Editing a nanobody against a DUF3887 domain-containing protein

Let us begin with the surface that the nanobody covered on its target, a DUF3887 domain-containing protein. It ran from helices across several strands to neighbouring loops, mixing hydrophobic side chains with charged ones.

The target sequence: RSRQENPMIRTQTLVISAAILSLAVTALPSRAAESARSVATCKARSGQMFDALVKKDYGKARAHFGTKMRKQFSVDRIRSVWNTLNKQAGAYKSRGLATAHAEKDFLLVSTPLKFVKGPVHAAVACDSKGRIIGLRLIPTGSAR

The starting nanobody: EVQLVESGGGLVQAGGSLRLSCVASGIEQHLDMLAWYRQPPGNERDWVATIDEIWRSRADSVKGRFTVSRDNAKNTLYLQMNSLEPEDTATYYCWDDILWIWGQGTLVTVSS

Folding the sequences together gives this model.
Amino acid sequence: RSRQENPMIRTQTLVISAAILSLAVTALPSRAAESARSVATCKARSGQMFDALVKKDYGKARAHFGTKMRKQFSVDRIRSVWNTLNKQAGAYKSRGLATAHAEKDFLLVSTPLKFVKGPVHAAVACDSKGRIIGLRLIPTGSAR
Amino acid sequence: EVQLVESGGGLVQAGGSLRLSCVASGIEQHLDMLAWYRQPPGNERDWVATIDEIWRSRADSVKGRFTVSRDNAKNTLYLQMNSLEPEDTATYYCWDDILWIWGQGTLVTVSS
């Protein structure tokens, strides 16, 4: 009869508890992990902006704009940009899969937008904290 | 009516310079939303530059050779092109990101 507690059971319990805590504590961001998180944030916020534009919620579309971007794209201006795009390219249909990566001076999200008359490439720039600082709507054939 | 009119194109020898102009008429100033594109013969239109320097690193092929400026009184965007190379031969277009319109373009030919 030895002990009430099996040494393997106690060890497993302690290891599981410590491993759970260690995973939570050792998940410290590195520069690569912080950059990847900022890129993911920019990608998510870009999608949120387009979802809001589709719903014509222009206040929500601007929710993650940086200070200069908010001044450049007032509610009236972003509404005009979206309305003009739907007139010139036809009604919005859908957006395709976004891709995102870090550039030298900004984070870039590239999203194909599908309209009745053809595709439009959207380029969204973010700063290192994932705030949207630039937007370009590029006609097909100019994927830069 | 709203129009973008490019001018200043022409024939220039390699190493030379040209200044292009894009005059926006019939609209209130939003020169910050204009951009320069170019279309080399037989190729797609390609982004060149804008006054917003956030996007500058995307134009590595013209880096340091092309400069964008503006004159608000004349509602005009400029593209100063220096150290021109034959690869810069293209029709240059002004584009309005708000109104989503092109100008008619101005041809730049750089001879070797």
């Amino acid at each position: 009869r030895s002990r009430q507690e099996n040494p393997m059971i106690r060890t497993q319990t302690l290891v599981i508890s410590a491993a759970i805590l260690s995973l939570a504590v050792t998940a410290l961001p590195s520069r690569a992990a912080e950059s990847a998180r900022s890129v993911a944030t920019c990608k998510a916020r870009s999608g949120q902006m387009f979802d809001a534009l589709v719903k014509k919620d222009y206040g929500k579309a601007r929710a993650h704009f940086g200070t200069k971007m908010r001044k450049q794209f007032s509610v009236d201006r972003i509404r005009s940009v979206w309305n003009t795009l739907n007139k010139q390219a036809g009604a919005y249909k859908s957006r395709g899969l976004a891709t995102a990566h870090a550039e030298k001076d900004f984070l870039l999200v590239s999203t194909p937008l599908k309209f009745v008359k053809g595709p439009v490439h959207a380029a969204v720039a973010c700063d290192s904290k994932g705030r949207i600082i630039g937007l370009r709507l590029i006609p097909t054939g100019s994927a830069r | 009516e709203v129009q973008l009119v490019e001018s200043g194109g022409g024939l220039v020898q390699a190493g030379g310079s040209l200044r292009l102009s894009c005059v926006a008429s019939g609209i209130e100033q939003h020169l910050d939303m204009l951009a320069w594109y170019r279309q080399p013969p037989g190729n797609e239109r390609d982004w060149v530059a804008t006054i917003d320097e956030i996007w500058r690193s995307r134009a590595d092929s013209v880096k340091g050779r092309f400069t964008v400026s503006r004159d608000n009184a004349k509602n005009t965007l400029y593209l100063q092109m220096n150290s021109l190379e034959p690869e810069d031969t293209a029709t240059y277009y002004c584009w309005d990101d708000i109104l989503w319109i092109w100008g008619q373009g101005t041809l730049v030919t750089v001879s070797s």

Every structure and binding change here was predicted by computer, and none was measured. Each round edited the parent sequence, meaning the best design so far. Residues were numbered sequentially along each chain, without an antibody numbering scheme.

Round 1. We start in the binder's CDR2 loop, with I54V and R58Y. Ile54 lay against the target's Phe106 and Ile133, while Arg58 touched Phe106 and formed a salt bridge with Glu103. Together, the edits were predicted to diminish binding sharply. The variant could not be placed reliably on the target. Losing the charge pair was a plausible cause, but either edit could have contributed.

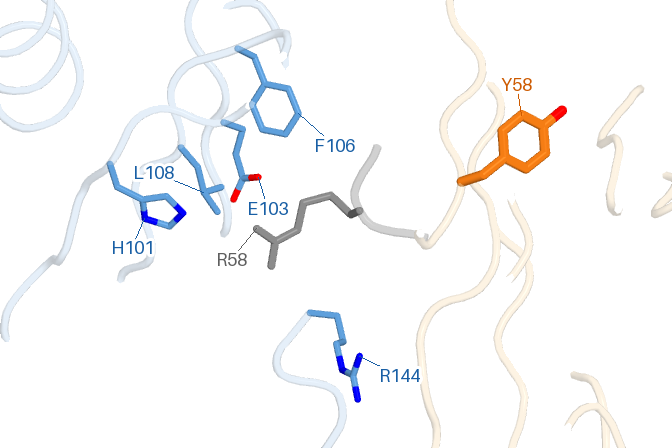
R58Y near the target's Glu103, Phe106 and Arg144, with the old side chain gray, the new one orange and target residues blue. These views use one predicted model apiece and draw its polar contacts as dashes; only those that persist from model to model count as bonds in the text.

Round 2. Next came S57Y and D97P. Ser57 only grazed the target's Phe106, and Asp97, in CDR3, paired with its Arg136. The predicted effect was strongly negative, and no dependable bound structure emerged. Proline may have distorted CDR3, or tyrosine may have crowded CDR2.

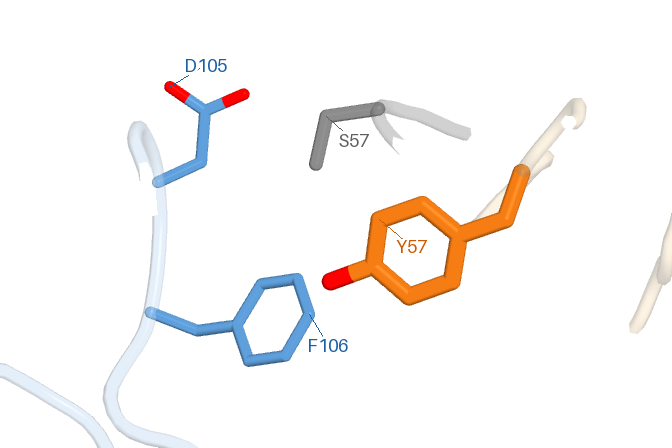
S57Y beside the target's Asp105 and Phe106.

Round 3. Still on the starting sequence, I54V was combined with I98L. Ile54 touched the target's Phe106 and Ile133, and Ile98, in CDR3, rested on its helical residues Arg77 and Val81. This pair was predicted to boost binding, and both edits entered the parent sequence. Val54 kept only Ile133, while Leu98 made a backbone hydrogen bond with the target's Thr84. Elsewhere, the binder's Asp32, Tyr37 and Arg45 gained contacts with Gln72, Pro139 and Ala143 respectively, and Asp97 lost its salt bridge. The reshaped side chains may have let the whole nanobody settle differently.

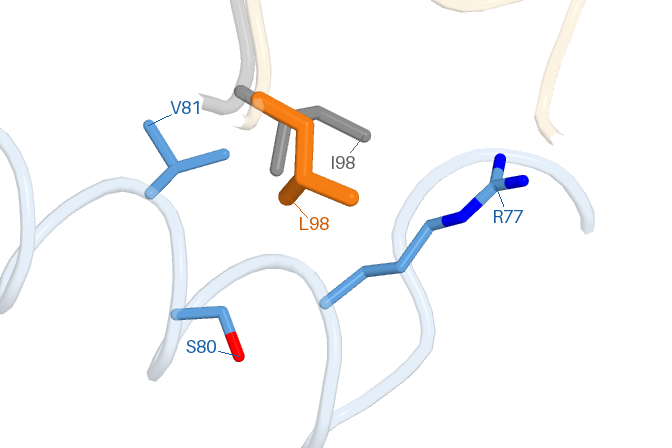
I98L among the target's Arg77, Ser80 and Val81.

Round 4. V54I alone put back one carbon where valine touched the target's Ile133. The predicted effect was negative, and large. Isoleucine regained Phe106 and the Asp97 salt bridge returned, but the binder's Asp32 lost its hydrogen bond to Gln72, and its Tyr37 left Arg136 and Pro139. So valine mattered, at least alongside Leu98, perhaps because its smaller size let the rest of the interface fit.

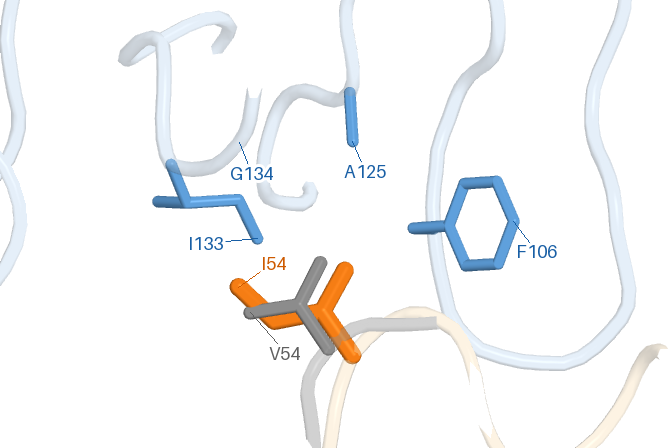
V54I with the target's Phe106, Ala125, Ile133 and Gly134.

Round 5. Now consider W55F, in CDR2. Trp55 spread over the target's Phe106, Leu108 and two strand segments, Ala123 to Ala125 and Gly134 to Arg136. The smaller ring was predicted to diminish binding greatly. Phenylalanine kept most of those neighbours but missed Leu108 and Val124, and the hydrogen bonds from the binder's Asp32 and Tyr37 disappeared again. This broad patch apparently needed tryptophan's full double ring.

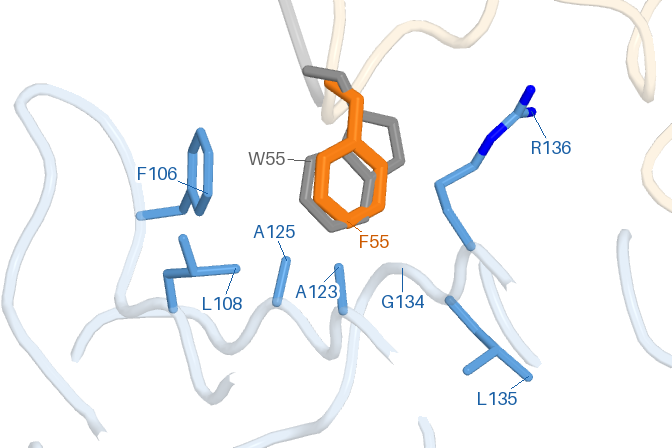
W55F against target residues including Phe106, Leu108, Ala123 and Arg136.

Round 6. R58V and W100M changed two loops at once. Arg58 held the target's Glu103 and Phe106 and made a backbone hydrogen bond with Arg144, despite their like charges. Trp100, in CDR3, nestled among the target's Thr84, Leu85, Gln88, Val120 and Leu137. The predicted effect was severely negative, leaving the binding position uncertain. A lost charge and a lost aromatic surface were both reasonable suspects.

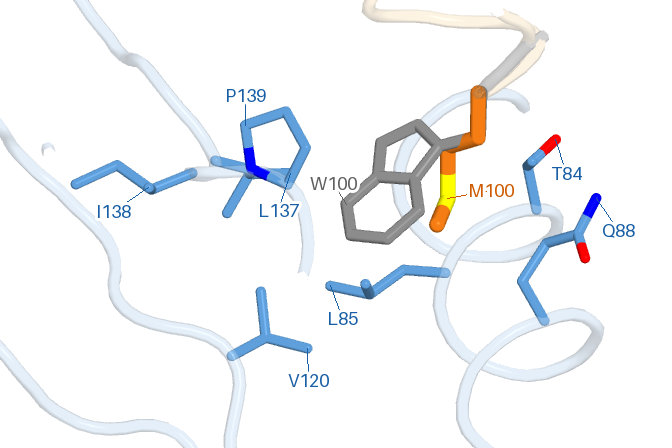
W100M amid target residues including Leu85, Gln88, Val120 and Leu137.

Round 7. Over in CDR1, M33Y replaced a methionine lying against the target's Phe73 and Arg77. Tyrosine was predicted to diminish binding by a wide margin. It kept Phe73 and hydrogen-bonded to Gln72, but the binder's neighbouring Asp32 lost its links to Gln72 and Arg77, and its Tyr37 lost the bond to Arg136. The rigid ring probably fitted less easily than flexible methionine.

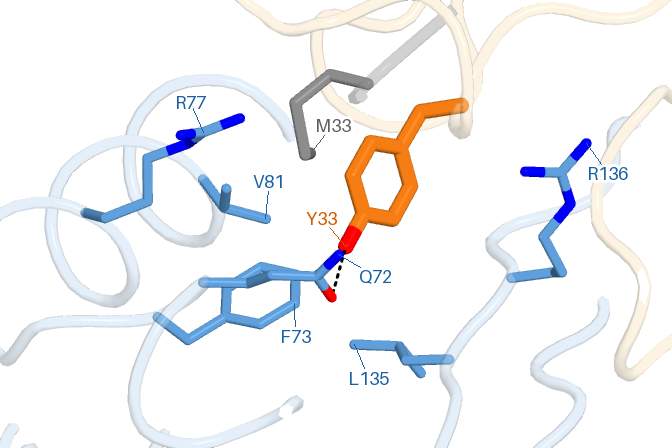
M33Y near the target's Gln72, Phe73 and Arg77.

Round 8. L98Q put an amide where leucine made its backbone hydrogen bond with the target's Thr84. Here the predicted effect was heavily negative, with no trustworthy arrangement of the complex. A backbone bond alone did not explain this, though the helix around the target's Val81 may have preferred a hydrophobic neighbour.

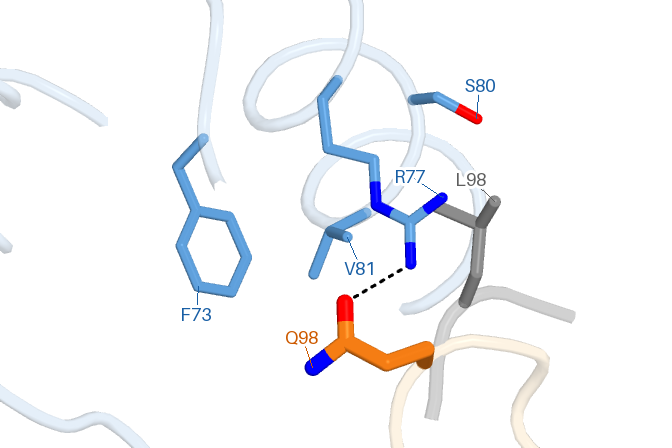
L98Q with the target's Phe73, Arg77, Ser80 and Val81.

Round 9. D32P arrived together with W55E. Asp32 had a salt bridge to the target's Arg77 and a backbone hydrogen bond with Gln72, while Trp55 covered the strands. These edits were predicted to diminish binding drastically, and the new contacts could not be established. Putting a charge on a largely hydrophobic patch was probably costly, although proline might also have strained CDR1.

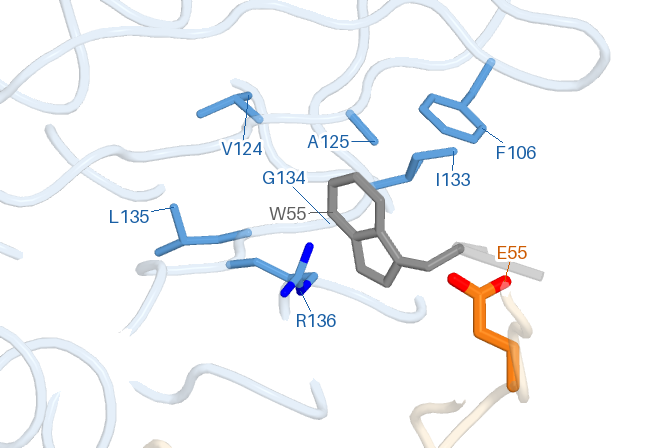
W55E over target residues including Phe106, Ala125, Gly134 and Arg136.

Round 10. R58A trimmed the arginine that contacted the target's Glu103, Phe106 and Arg144. Its predicted effect was strongly negative, and the nanobody found no convincing position. With just one edit, we could now point to Arg58 itself, presumably because alanine offered neither its charge nor its reach.

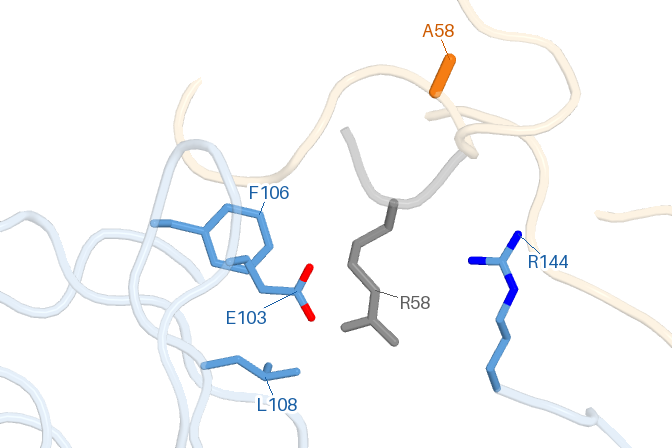
R58A near the target's Glu103, Phe106, Leu108 and Arg144.

Round 11. D97Q exchanged an acid for a longer, neutral amide. In the parent sequence, Asp97 merely brushed the target's Val81 and Leu137. The predicted effect was positive, and the edit was carried forward. Gln97 hydrogen-bonded to the target's backbone at Leu135 and Leu137 and leaned on Arg136. The binder's Tyr37 traded Pro139 for Ile138, and its Arg45 and Ser57 gained Ser142 and Asp105 respectively. Glutamine's ability both to donate and to accept hydrogen bonds likely suited this exposed strand backbone.

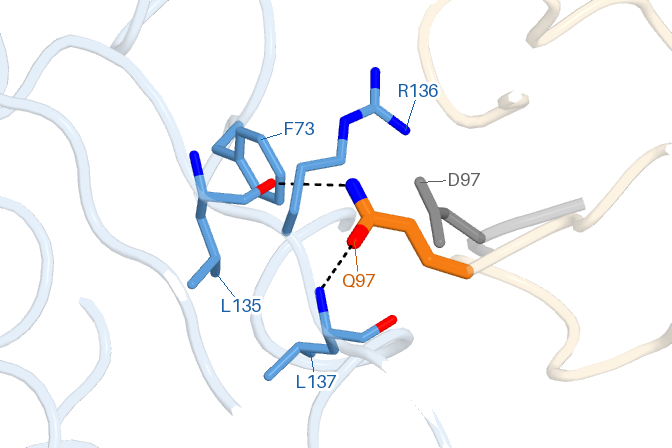
D97Q alongside the target's Phe73, Leu135, Arg136 and Leu137.

Round 12. R58Y was now tried alone, replacing the arginine that paired with the target's Glu103 and rested on Phe106. It was predicted to diminish binding steeply. Tyr58 made no lasting contact, and the binder's Trp55 and Ser57 lost Ala123 and Asp105 respectively. An aromatic ring apparently could not substitute for a long, positive side chain.

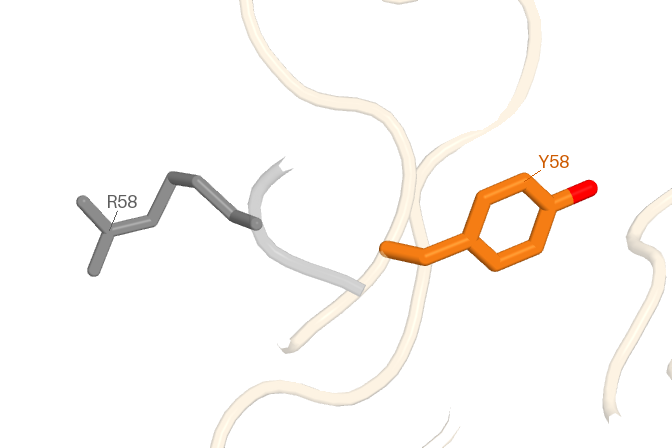
R58Y in close-up, with no target residue drawn.

Round 13. L34F and R58E came next. Leu34, in CDR1, scarcely reached the target's Arg136, while Arg58 still held Glu103 and Phe106. The predicted effect was deeply negative. Neither new side chain kept steady contact, and the nanobody shifted, its Met33 leaving Gln72, Phe73 and Arg77 for Arg136. Repulsion between Glu58 and the target's Glu103 seemed likely, though Phe34 could have played a part.

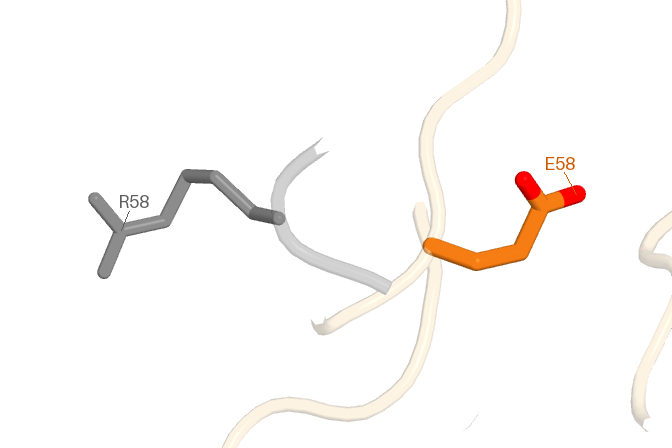
R58E in close-up, shown without target residues.

Round 14. D32V removed the acid that formed a salt bridge with the target's Arg77 and a backbone hydrogen bond with Gln72. The predicted effect was roughly neutral, so the parent sequence stayed. Val32 settled against Gln72, and the binder's Gln29 picked up a backbone hydrogen bond with Arg77. Those contacts may have offset the lost ones.

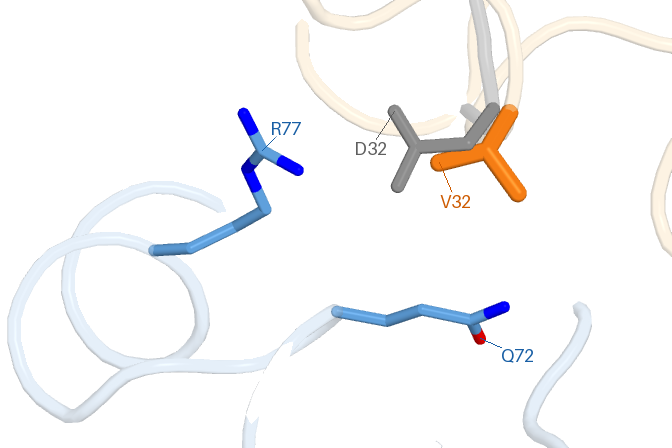
D32V beside the target's Gln72 and Arg77.

Round 15. D32S was paired with L98H. Asp32 engaged the target's Gln72 and Arg77, and Leu98 by now lay against its Ser80 and Val81. The combination was predicted to diminish binding. Ser32 had no stable partner, while His98 touched Arg77 and Val81. The nanobody shifted, its Asp52 gaining a salt bridge to Arg136 as its Met33 left the helical surface. Given rounds 8 and 14, the more polar residue at 98 seemed the likelier cause, though neither edit was tested alone.

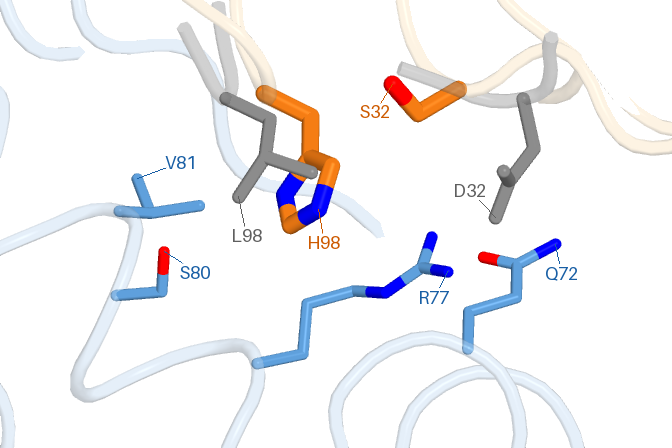
L98H and D32S with the target's Gln72, Arg77, Ser80 and Val81.

That brings us to the best design, which carried I54V, D97Q and I98L and was predicted to bind far better than the start.

Its sequence: EVQLVESGGGLVQAGGSLRLSCVASGIEQHLDMLAWYRQPPGNERDWVATIDEVWRSRADSVKGRFTVSRDNAKNTLYLQMNSLEPEDTATYYCWDQLLWIWGQGTLVTVSS

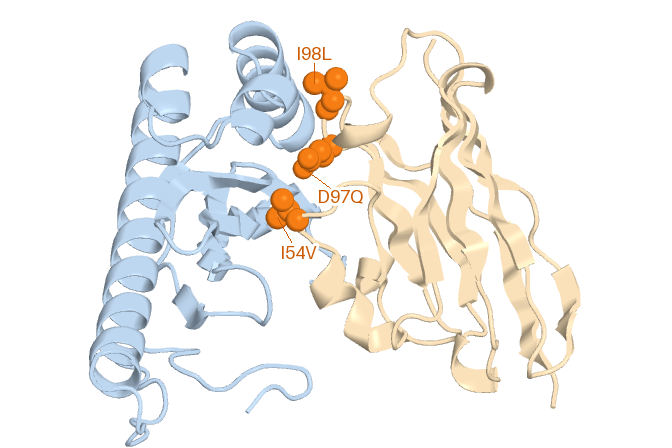
The whole final complex, with the target pale blue, the binder pale orange and side chains that differ from the start as orange spheres.

So what did this target want from a binder? In CDR2, the predictions favored a small valine at 54 against the target's Ile133, a broad tryptophan at 55 across the strands, and arginine at 58 reaching Glu103 and Phe106. In CDR3, they favored glutamine at 97 to bond with the strand backbone, and a hydrophobic residue such as leucine at 98 beside the helix. The binder's Trp100 spanned helix and strands, though it was never edited alone. In CDR1, flexible methionine suited position 33, while 32 accepted aspartate or valine.

The predictions argued against extra bulk at 33 or 54, a smaller ring at 55, a polar side chain at 98, and replacing Arg58. They also cautioned against prizing every salt bridge. The one from the binder's Asp32 was replaceable, and the one from Asp97 reappeared in three variants predicted to bind much worse, whereas a neutral amide there, bonded to the target's backbone, was favored.